# Fitting a minibinder to a blue copper protein

The surface covered here runs across several loops and neighbouring strands of a blue (type 1) copper domain-containing protein from Bacteroidota, and onto a greasy helix near its N-terminus. The binder has 64 residues, folded into two helices joined by a loop. All structures are computed, and each change in binding reflects how a structure prediction model rates the interface, with nothing measured.

Target: MFVMKKNFYVVVLFISLATIASCSKKNTYSSSGGSNNPPAGSNAVTMSGMAFNPTNISVTVGTTVTWTNNDAMSHTVTSNDGTSFNSGTIAAGSTFSFKFMTAGTYAYHCTFHAGMTGTVVVTP

Starting binder: DEELLILLEILEYIAQYYADRAAAAAANGEADSPNGEFYREMIRILSRIYFFLKKYIIYKILND

Folding the sequences together gives this model.
């Protein structure tokens, strides 16, 4: 009982310190771009910080794009047109892939979180 | 441990709380405000702790 309670308290304290340290370390970059974000123009998107990273990508027809959920909660990749793609629920740590066969601009969003949006531009 | 699994649920709950705050900020046009950026950064930090702990729990189960 005591040992288990102590371990739980230590982890809660660590989370609290991490929140304060995050505010203090703002000078390197608030965007945290170096650890989570794939390069621009890649076919990989990460879902981190309730955002698609990169928010906007460009690929050629025939490219498979893979979304990886690096957040502790679920997300979706849902096309705004309602028909082109819909991942359904992507659990924490899971992925969704879609192969784009038609040129166009595909805006999409997460259905769980307002403001979580992105685009895929597919060129010939 | 069952306590470690409970901690994963707490981390997920707290991360979802900050996701709700970030969505509210976006709805008010404040997604890029200092508060909006703080909420998203909290989600990133809590998510990194969540996955680290999950990996540790799996390692512990596999080596027990």

Every substitution is in the binder. Each mutant is compared with the template, the best design up to that point.

## Helix 2 and the target loops

What do L11I, R40V and I43Y do together? L11 has no steady partner, while R40 and I43 both rest on target G49.

Prediction: The mutant ranks far worse and is dropped. It has no reliable docked position. Tyrosine may be too large beside G49, but the three effects cannot be separated.

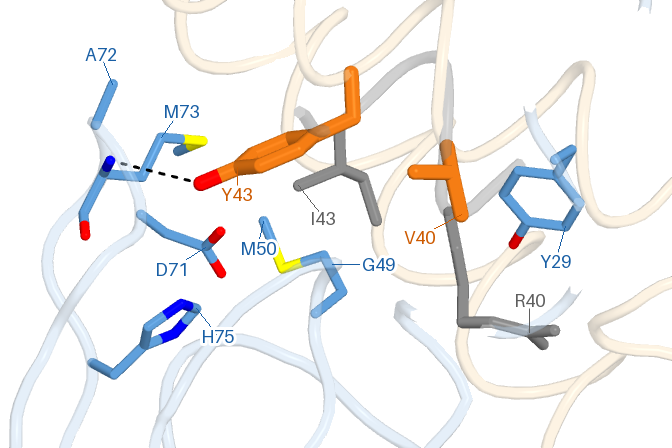
I43Y and R40V near target G49, M50 and D71, with old side chains gray, new ones orange and target residues blue. Here and below, any dashes link polar atoms that lie close in one sampled model; the text goes by what most predictions agree on, which may be fewer bonds.

How does Q16E with E41R and S47F fare? Q16 lies on target M73 and hydrogen-bonds to H113, E41 grazes target S22, and S47 sits on target D71 while bonding to the A72 backbone.

Prediction: It underperforms badly in silico, with no dependable binding mode. Phenylalanine cannot make serine's side-chain hydrogen bond, which may contribute.

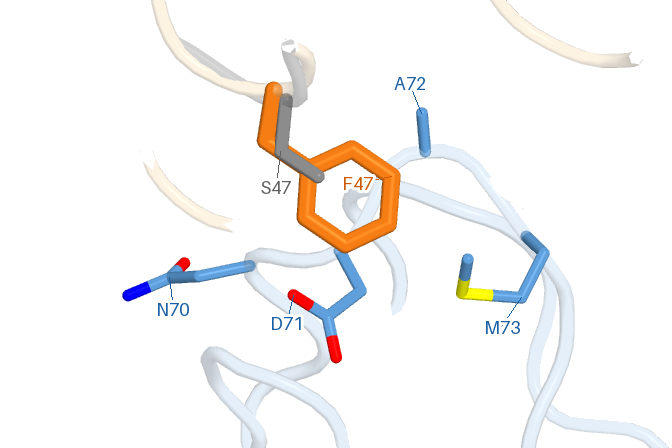
S47F laid onto the template's pose, beside target D71 and A72.

What does R44Y do, given that R44 leans on target G49?

Prediction: The ranking is about level, and the template stays. Y44 only brushes target N36, S48 and G49. Binder S47 and R48 gain hydrogen bonds to target D71 and the N70 backbone, and A23 meets target H113, but R40 leaves G49. Gains and losses may cancel.

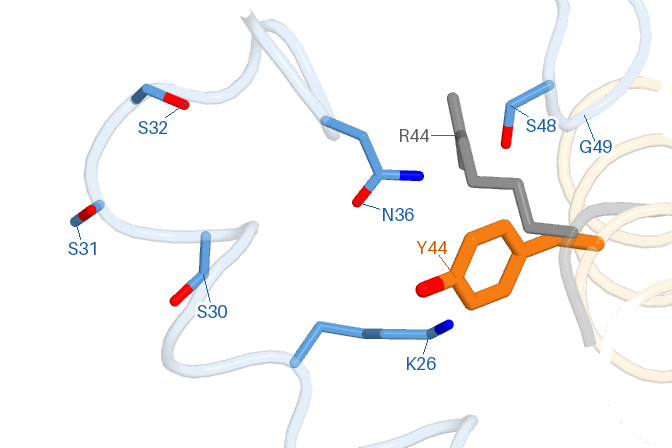
R44Y near target N36, S48 and G49.

What follows from A22M, I49Y and F51Y? A22 touches target M50, I49 touches target I15, and F51 lies across target N70, D71, A92 and G93.

Prediction: The set is predicted to impair binding severely. The binder shifts, M22 keeps M50, and Y49 has no steady partner. Y51 hydrogen-bonds to the backbone of target N69, D71 and G93, so new hydrogen bonds alone do not ensure a better ranking.

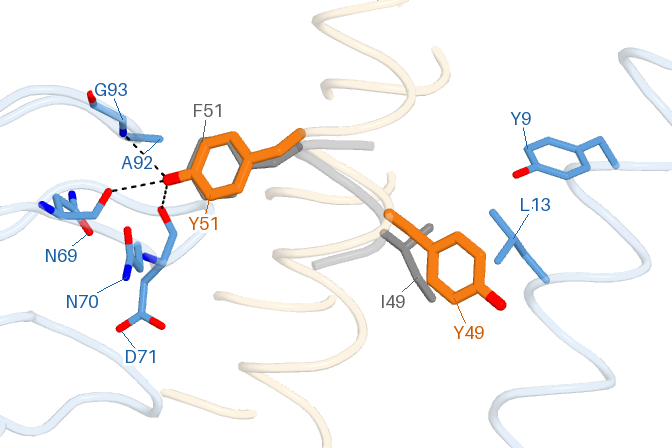
F51Y and I49Y with target L13, N69, D71 and G93.

## Helix 1 and the interface rim

What about L7A, A23F and E41R? The old residues make only glancing contacts: L7 with target V11, A23 with target M50 and A114, and E41 with target S22.

Prediction: This mutant ranks much worse, and its placement is uncertain. F23 may lack room, although E41R also appeared in an earlier mutant that docked unreliably.

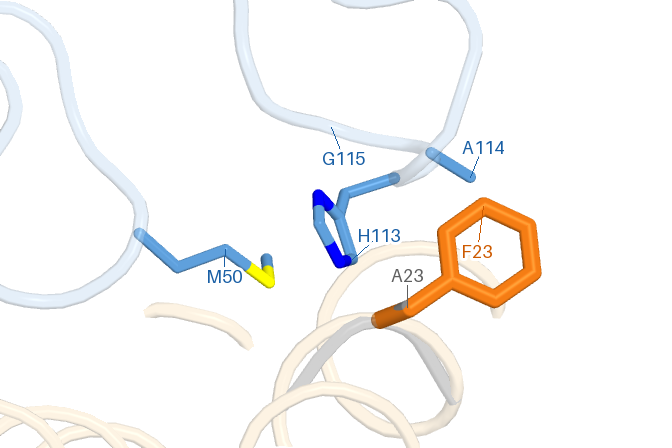
A23F laid onto the template's pose, near target M50, H113 and A114.

Does F38Y matter, when F38 on helix 2 has no steady target contact?

Prediction: It performs about equally in silico and is not kept. The pose moves, and Y38 skims target T19 and C23, apparently too lightly to help.

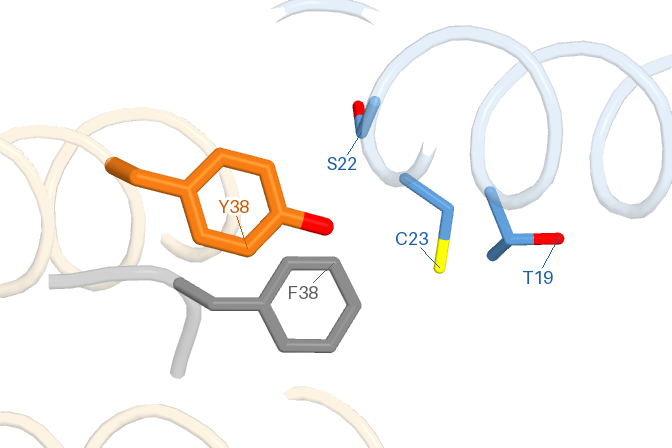
F38Y beside target T19, S22 and C23.

How do A23P, E37L and E41T combine? A23 grazes target M50 and A114, while E37 and E41 graze target K26 and S22, respectively.

Prediction: The combination ranks worse. P23 still skims M50, but L37 and T41 find no steady partners. The binder shifts, parting A22 from target M50 and I49 from target I15. Proline may distort helix 1, since it lacks a backbone hydrogen-bond donor.

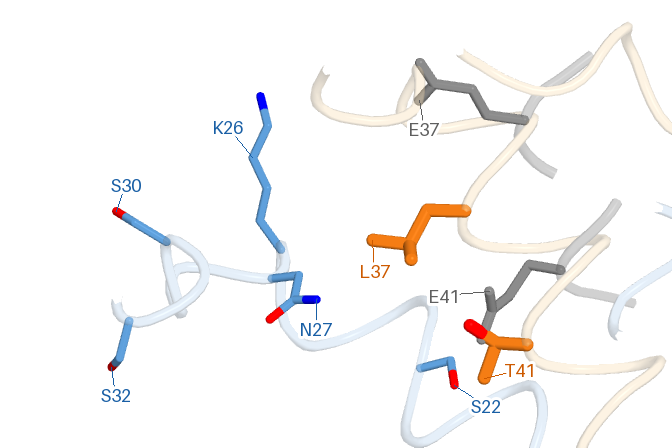
E41T and E37L near target S22 and K26.

What happens with A15W, where alanine lightly touches target A72 and M73?

Prediction: This one substitution is predicted to impair binding greatly, leaving no trustworthy pose. The gap facing that target loop is probably too narrow for an indole ring.

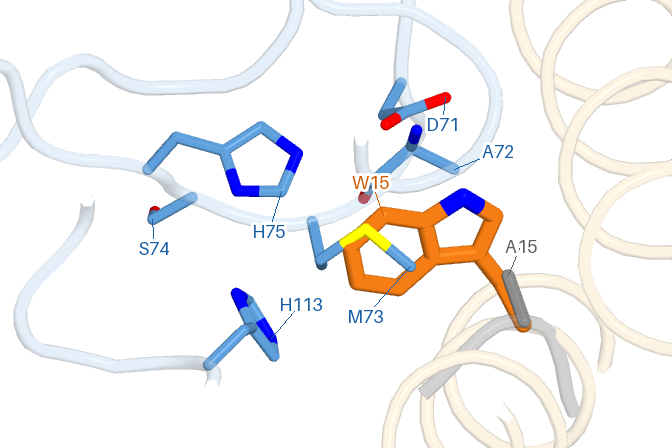
A15W laid onto the template's pose, beside target A72 and M73.

What is the effect of Q16Y, A19W and A23W? Q16 contacts target M73 and H113, A19 rests on target M50, and A23 brushes M50 and A114.

Prediction: The mutant falls far below the template in silico, with no convincing docking. Three large rings on one helix face probably crowd the target surface.

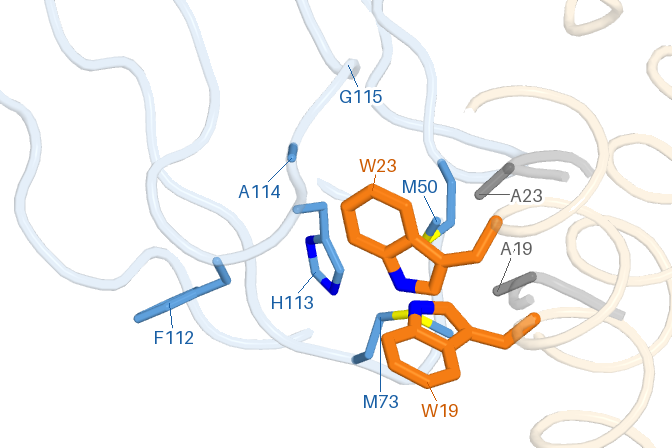
A19W and A23W near target M50, M73 and H113.

Where does L11V rank, given that L11 lacks a steady partner?

Prediction: It ranks about the same, so leucine stays. V11 also lacks a partner, and binder I49 loses target I15, suggesting that this contact is dispensable here.

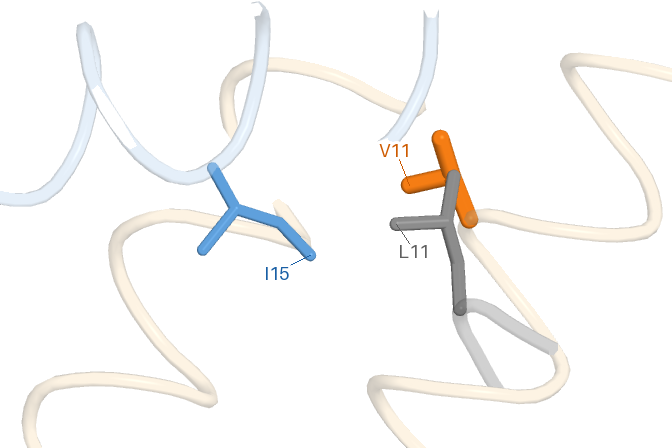
L11V near target I15.

## Helix 2 around target G49 and D71

What does I43V do? I43 rests on target G49, and valine is one carbon smaller.

Prediction: It is predicted to improve binding and becomes the template. V43 contacts target G49, M50, D71 and M73. Binder A19 gains target M73, A23 gains H113, and R40 gains M50. The shorter side chain probably lets both helices settle closer while keeping the contact hydrophobic.

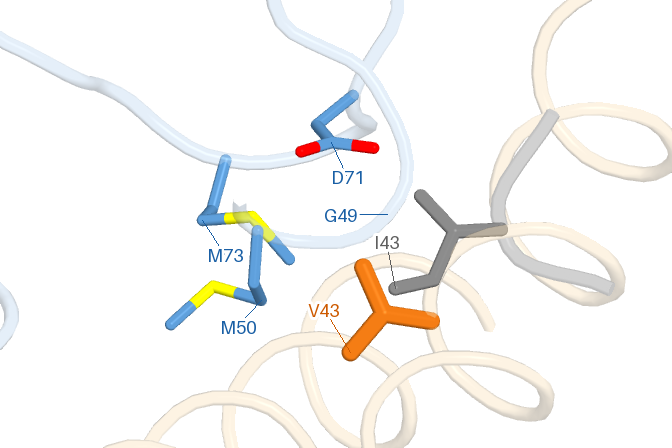
I43V among target G49, M50, D71 and M73.

What comes of A23S, V43T and S47N? A23 now touches target H113, V43 sits among target G49, M50, D71 and M73, and S47 contacts target D71 and A72, bonding to the latter's backbone.

Prediction: The mutant ranks far worse and has no reliable pose. Burying threonine's hydroxyl between methionines may be costly, and asparagine may overreach serine's hydrogen bond, but neither is tested alone.

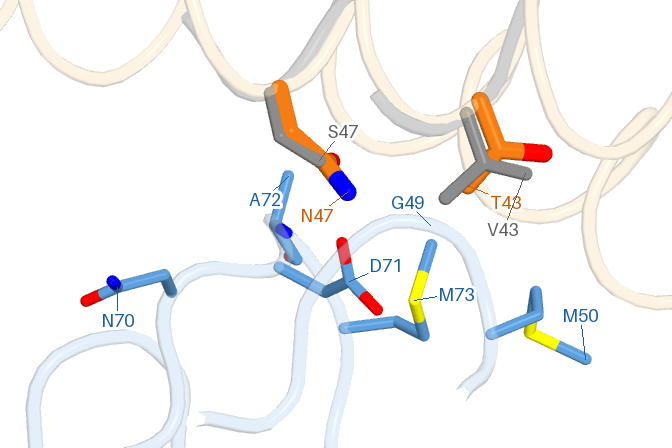
S47N and V43T laid onto the template's pose, near target M50, D71, A72 and M73.

Does N35D register, with N35 early in helix 2 and lacking steady target contact?

Prediction: Predicted binding is essentially unchanged, and the template stands. D35 also has no steady partner, so its charge probably matters little.

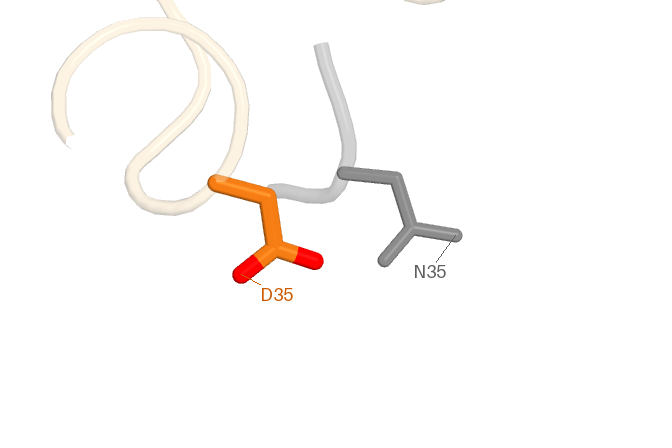
N35D, with no target residue near enough to draw.

## The connecting loop and the target's N-terminal segment

How do L4P, A31Y and E37I fare? L4 is early in helix 1, A31 is in the loop and E37 is in helix 2, all without steady partners.

Prediction: The mutant outperforms the template in silico and replaces it. Y31 lies against target G115, I37 grazes target Y29 and S31, and P4 has no steady contact. Binder A26 also gains target A114. The ring plausibly extends the interface, though the credit belongs to the set.

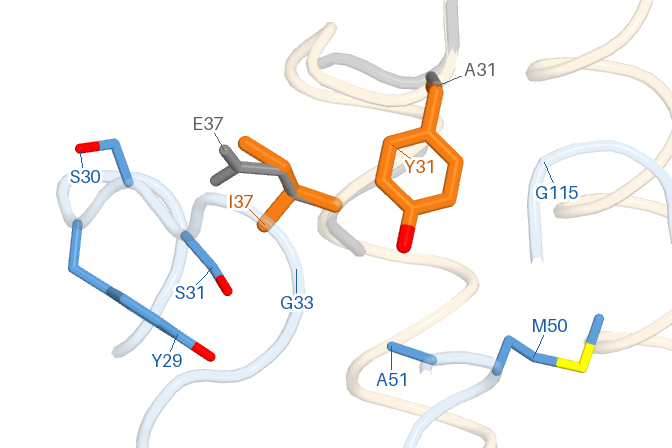
A31Y and E37I near target Y29, S31 and G115, with the old binder laid onto the new pose.

What do L7V, R44K and K54E do? L7 now rests on target V11, R44 rests on target G49, and K54 brushes target A92.

Prediction: They rank worse and are discarded. V7 moves to target F8, K44 keeps G49, and E54 has no steady partner. These modest contact changes do not clearly explain the decline.

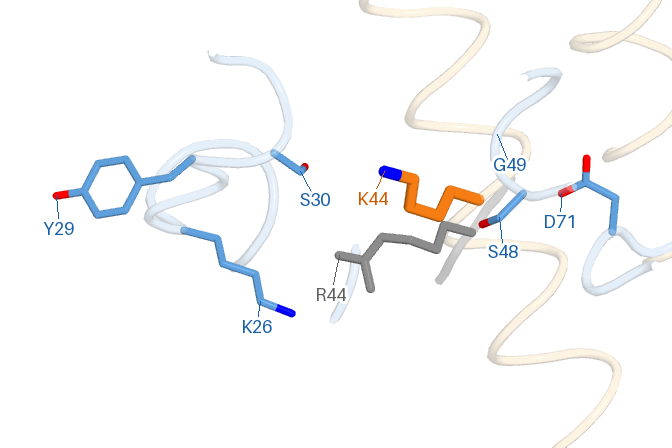
R44K near target S48, G49 and D71.

What about E12R, I37L and I49W? E12 skims target A72, I37 skims target Y29 and S31, and I49 now lies on target F14.

Prediction: Together they are predicted to improve binding, and all three enter the template. R12 still skims A72, L37 sits more firmly on S31, and W49 keeps F14. Binder Y31 gains a hydrogen bond to the target M50 backbone. That bond or aromatic packing on F14 may help, but no substitution is isolated.

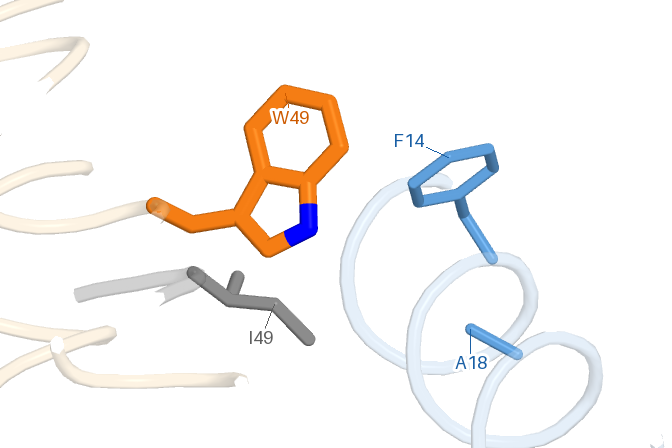
I49W beside target F14 and A18.

## The central patch and its borders

What results from Y31F, V43R and Y50F? Y31 touches target G115 and bonds to the M50 backbone, V43 contacts target G49, M50, D71 and M73, and Y50 rests on target A72.

Prediction: The mutant underperforms heavily in silico, and its docking is uncertain. A long, charged arginine probably fits poorly in valine's place, and F31 lacks the hydroxyl for a side-chain hydrogen bond.

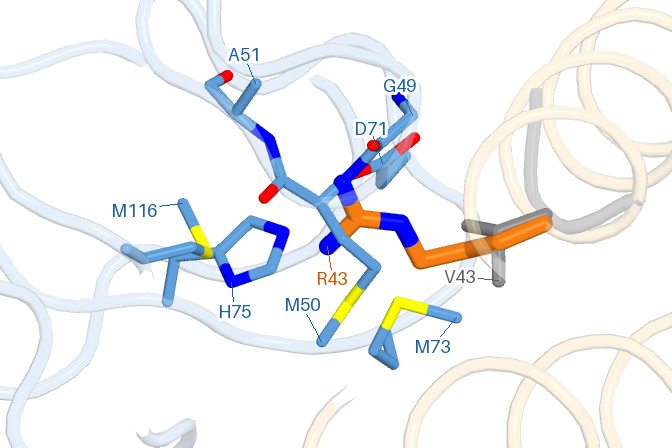
V43R laid onto the template's pose, among target G49, M50, D71 and M73.

How does F51W fare, where F51 spans target N70, D71, A92 and G93?

Prediction: It ranks worse, so phenylalanine stays. W51 keeps A92 and G93 and bonds to the N70 backbone, but loses D71. Binder V43 also loses D71, and F38 loses target C23. The larger ring may nudge helix 2 outward.

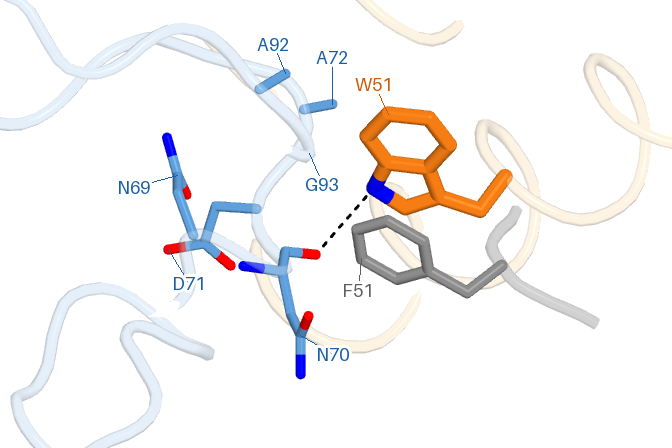
F51W near target N70, D71, A92 and G93.

What does A19Y do, with A19 against target M50 and M73?

Prediction: It is predicted to impair binding sharply and is rejected. Y19 keeps both methionines and hydrogen-bonds to target H113, while binder Y31 gains target M116 and F51 gains A72. However, A23 loses H113 and V43 loses target G49. The ring probably disturbs the close fit that alanine permits.

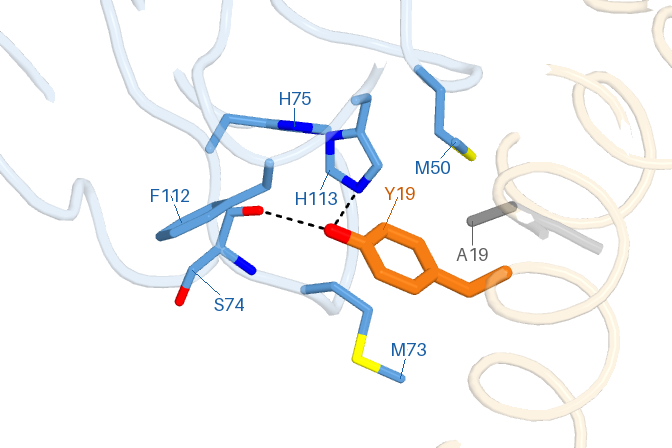
A19Y beside target M50, M73 and H113.

## The complete interface

The best design carries L4P, E12R, A31Y, E37L, I43V and I49W. It ranks far better than the starting binder, and its interface is modelled with confidence.

Final binder: DEEPLILLEILRYIAQYYADRAAAAAANGEYDSPNGLFYREMVRILSRWYFFLKKYIIYKILND

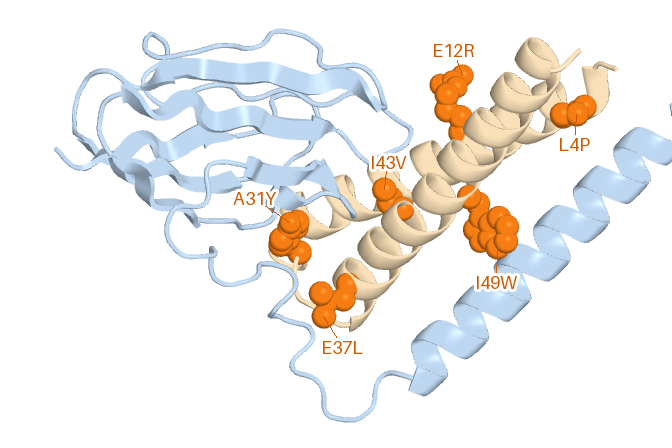
The final complex, with the target pale blue, the binder pale orange and side chains that differ from the start as orange spheres.

## What this target wants

The predictions favor small side chains over target G49, M50 and M73. Single substitutions support valine over isoleucine at binder position 43, and alanine over a large ring at 15 and 19. Binder A22 and A23 continue this low surface, although their replacements appear only in combinations.

Around that centre, the models retain binder Q16 on target M73, S47 bonded to the target A72 backbone, and F51 across target N70, D71, A92 and G93, where it outranks tryptophan. At the edges, they favor a design with Y31 reaching target M50 and G115, L37 on target S31 and W49 on target F14, though each arrives with other substitutions.

The predictions argue against bulk at the centre and, less certainly, against polar residues at binder position 43 or proline at 23. They also discourage adding a hydrogen bond at the expense of close packing nearby.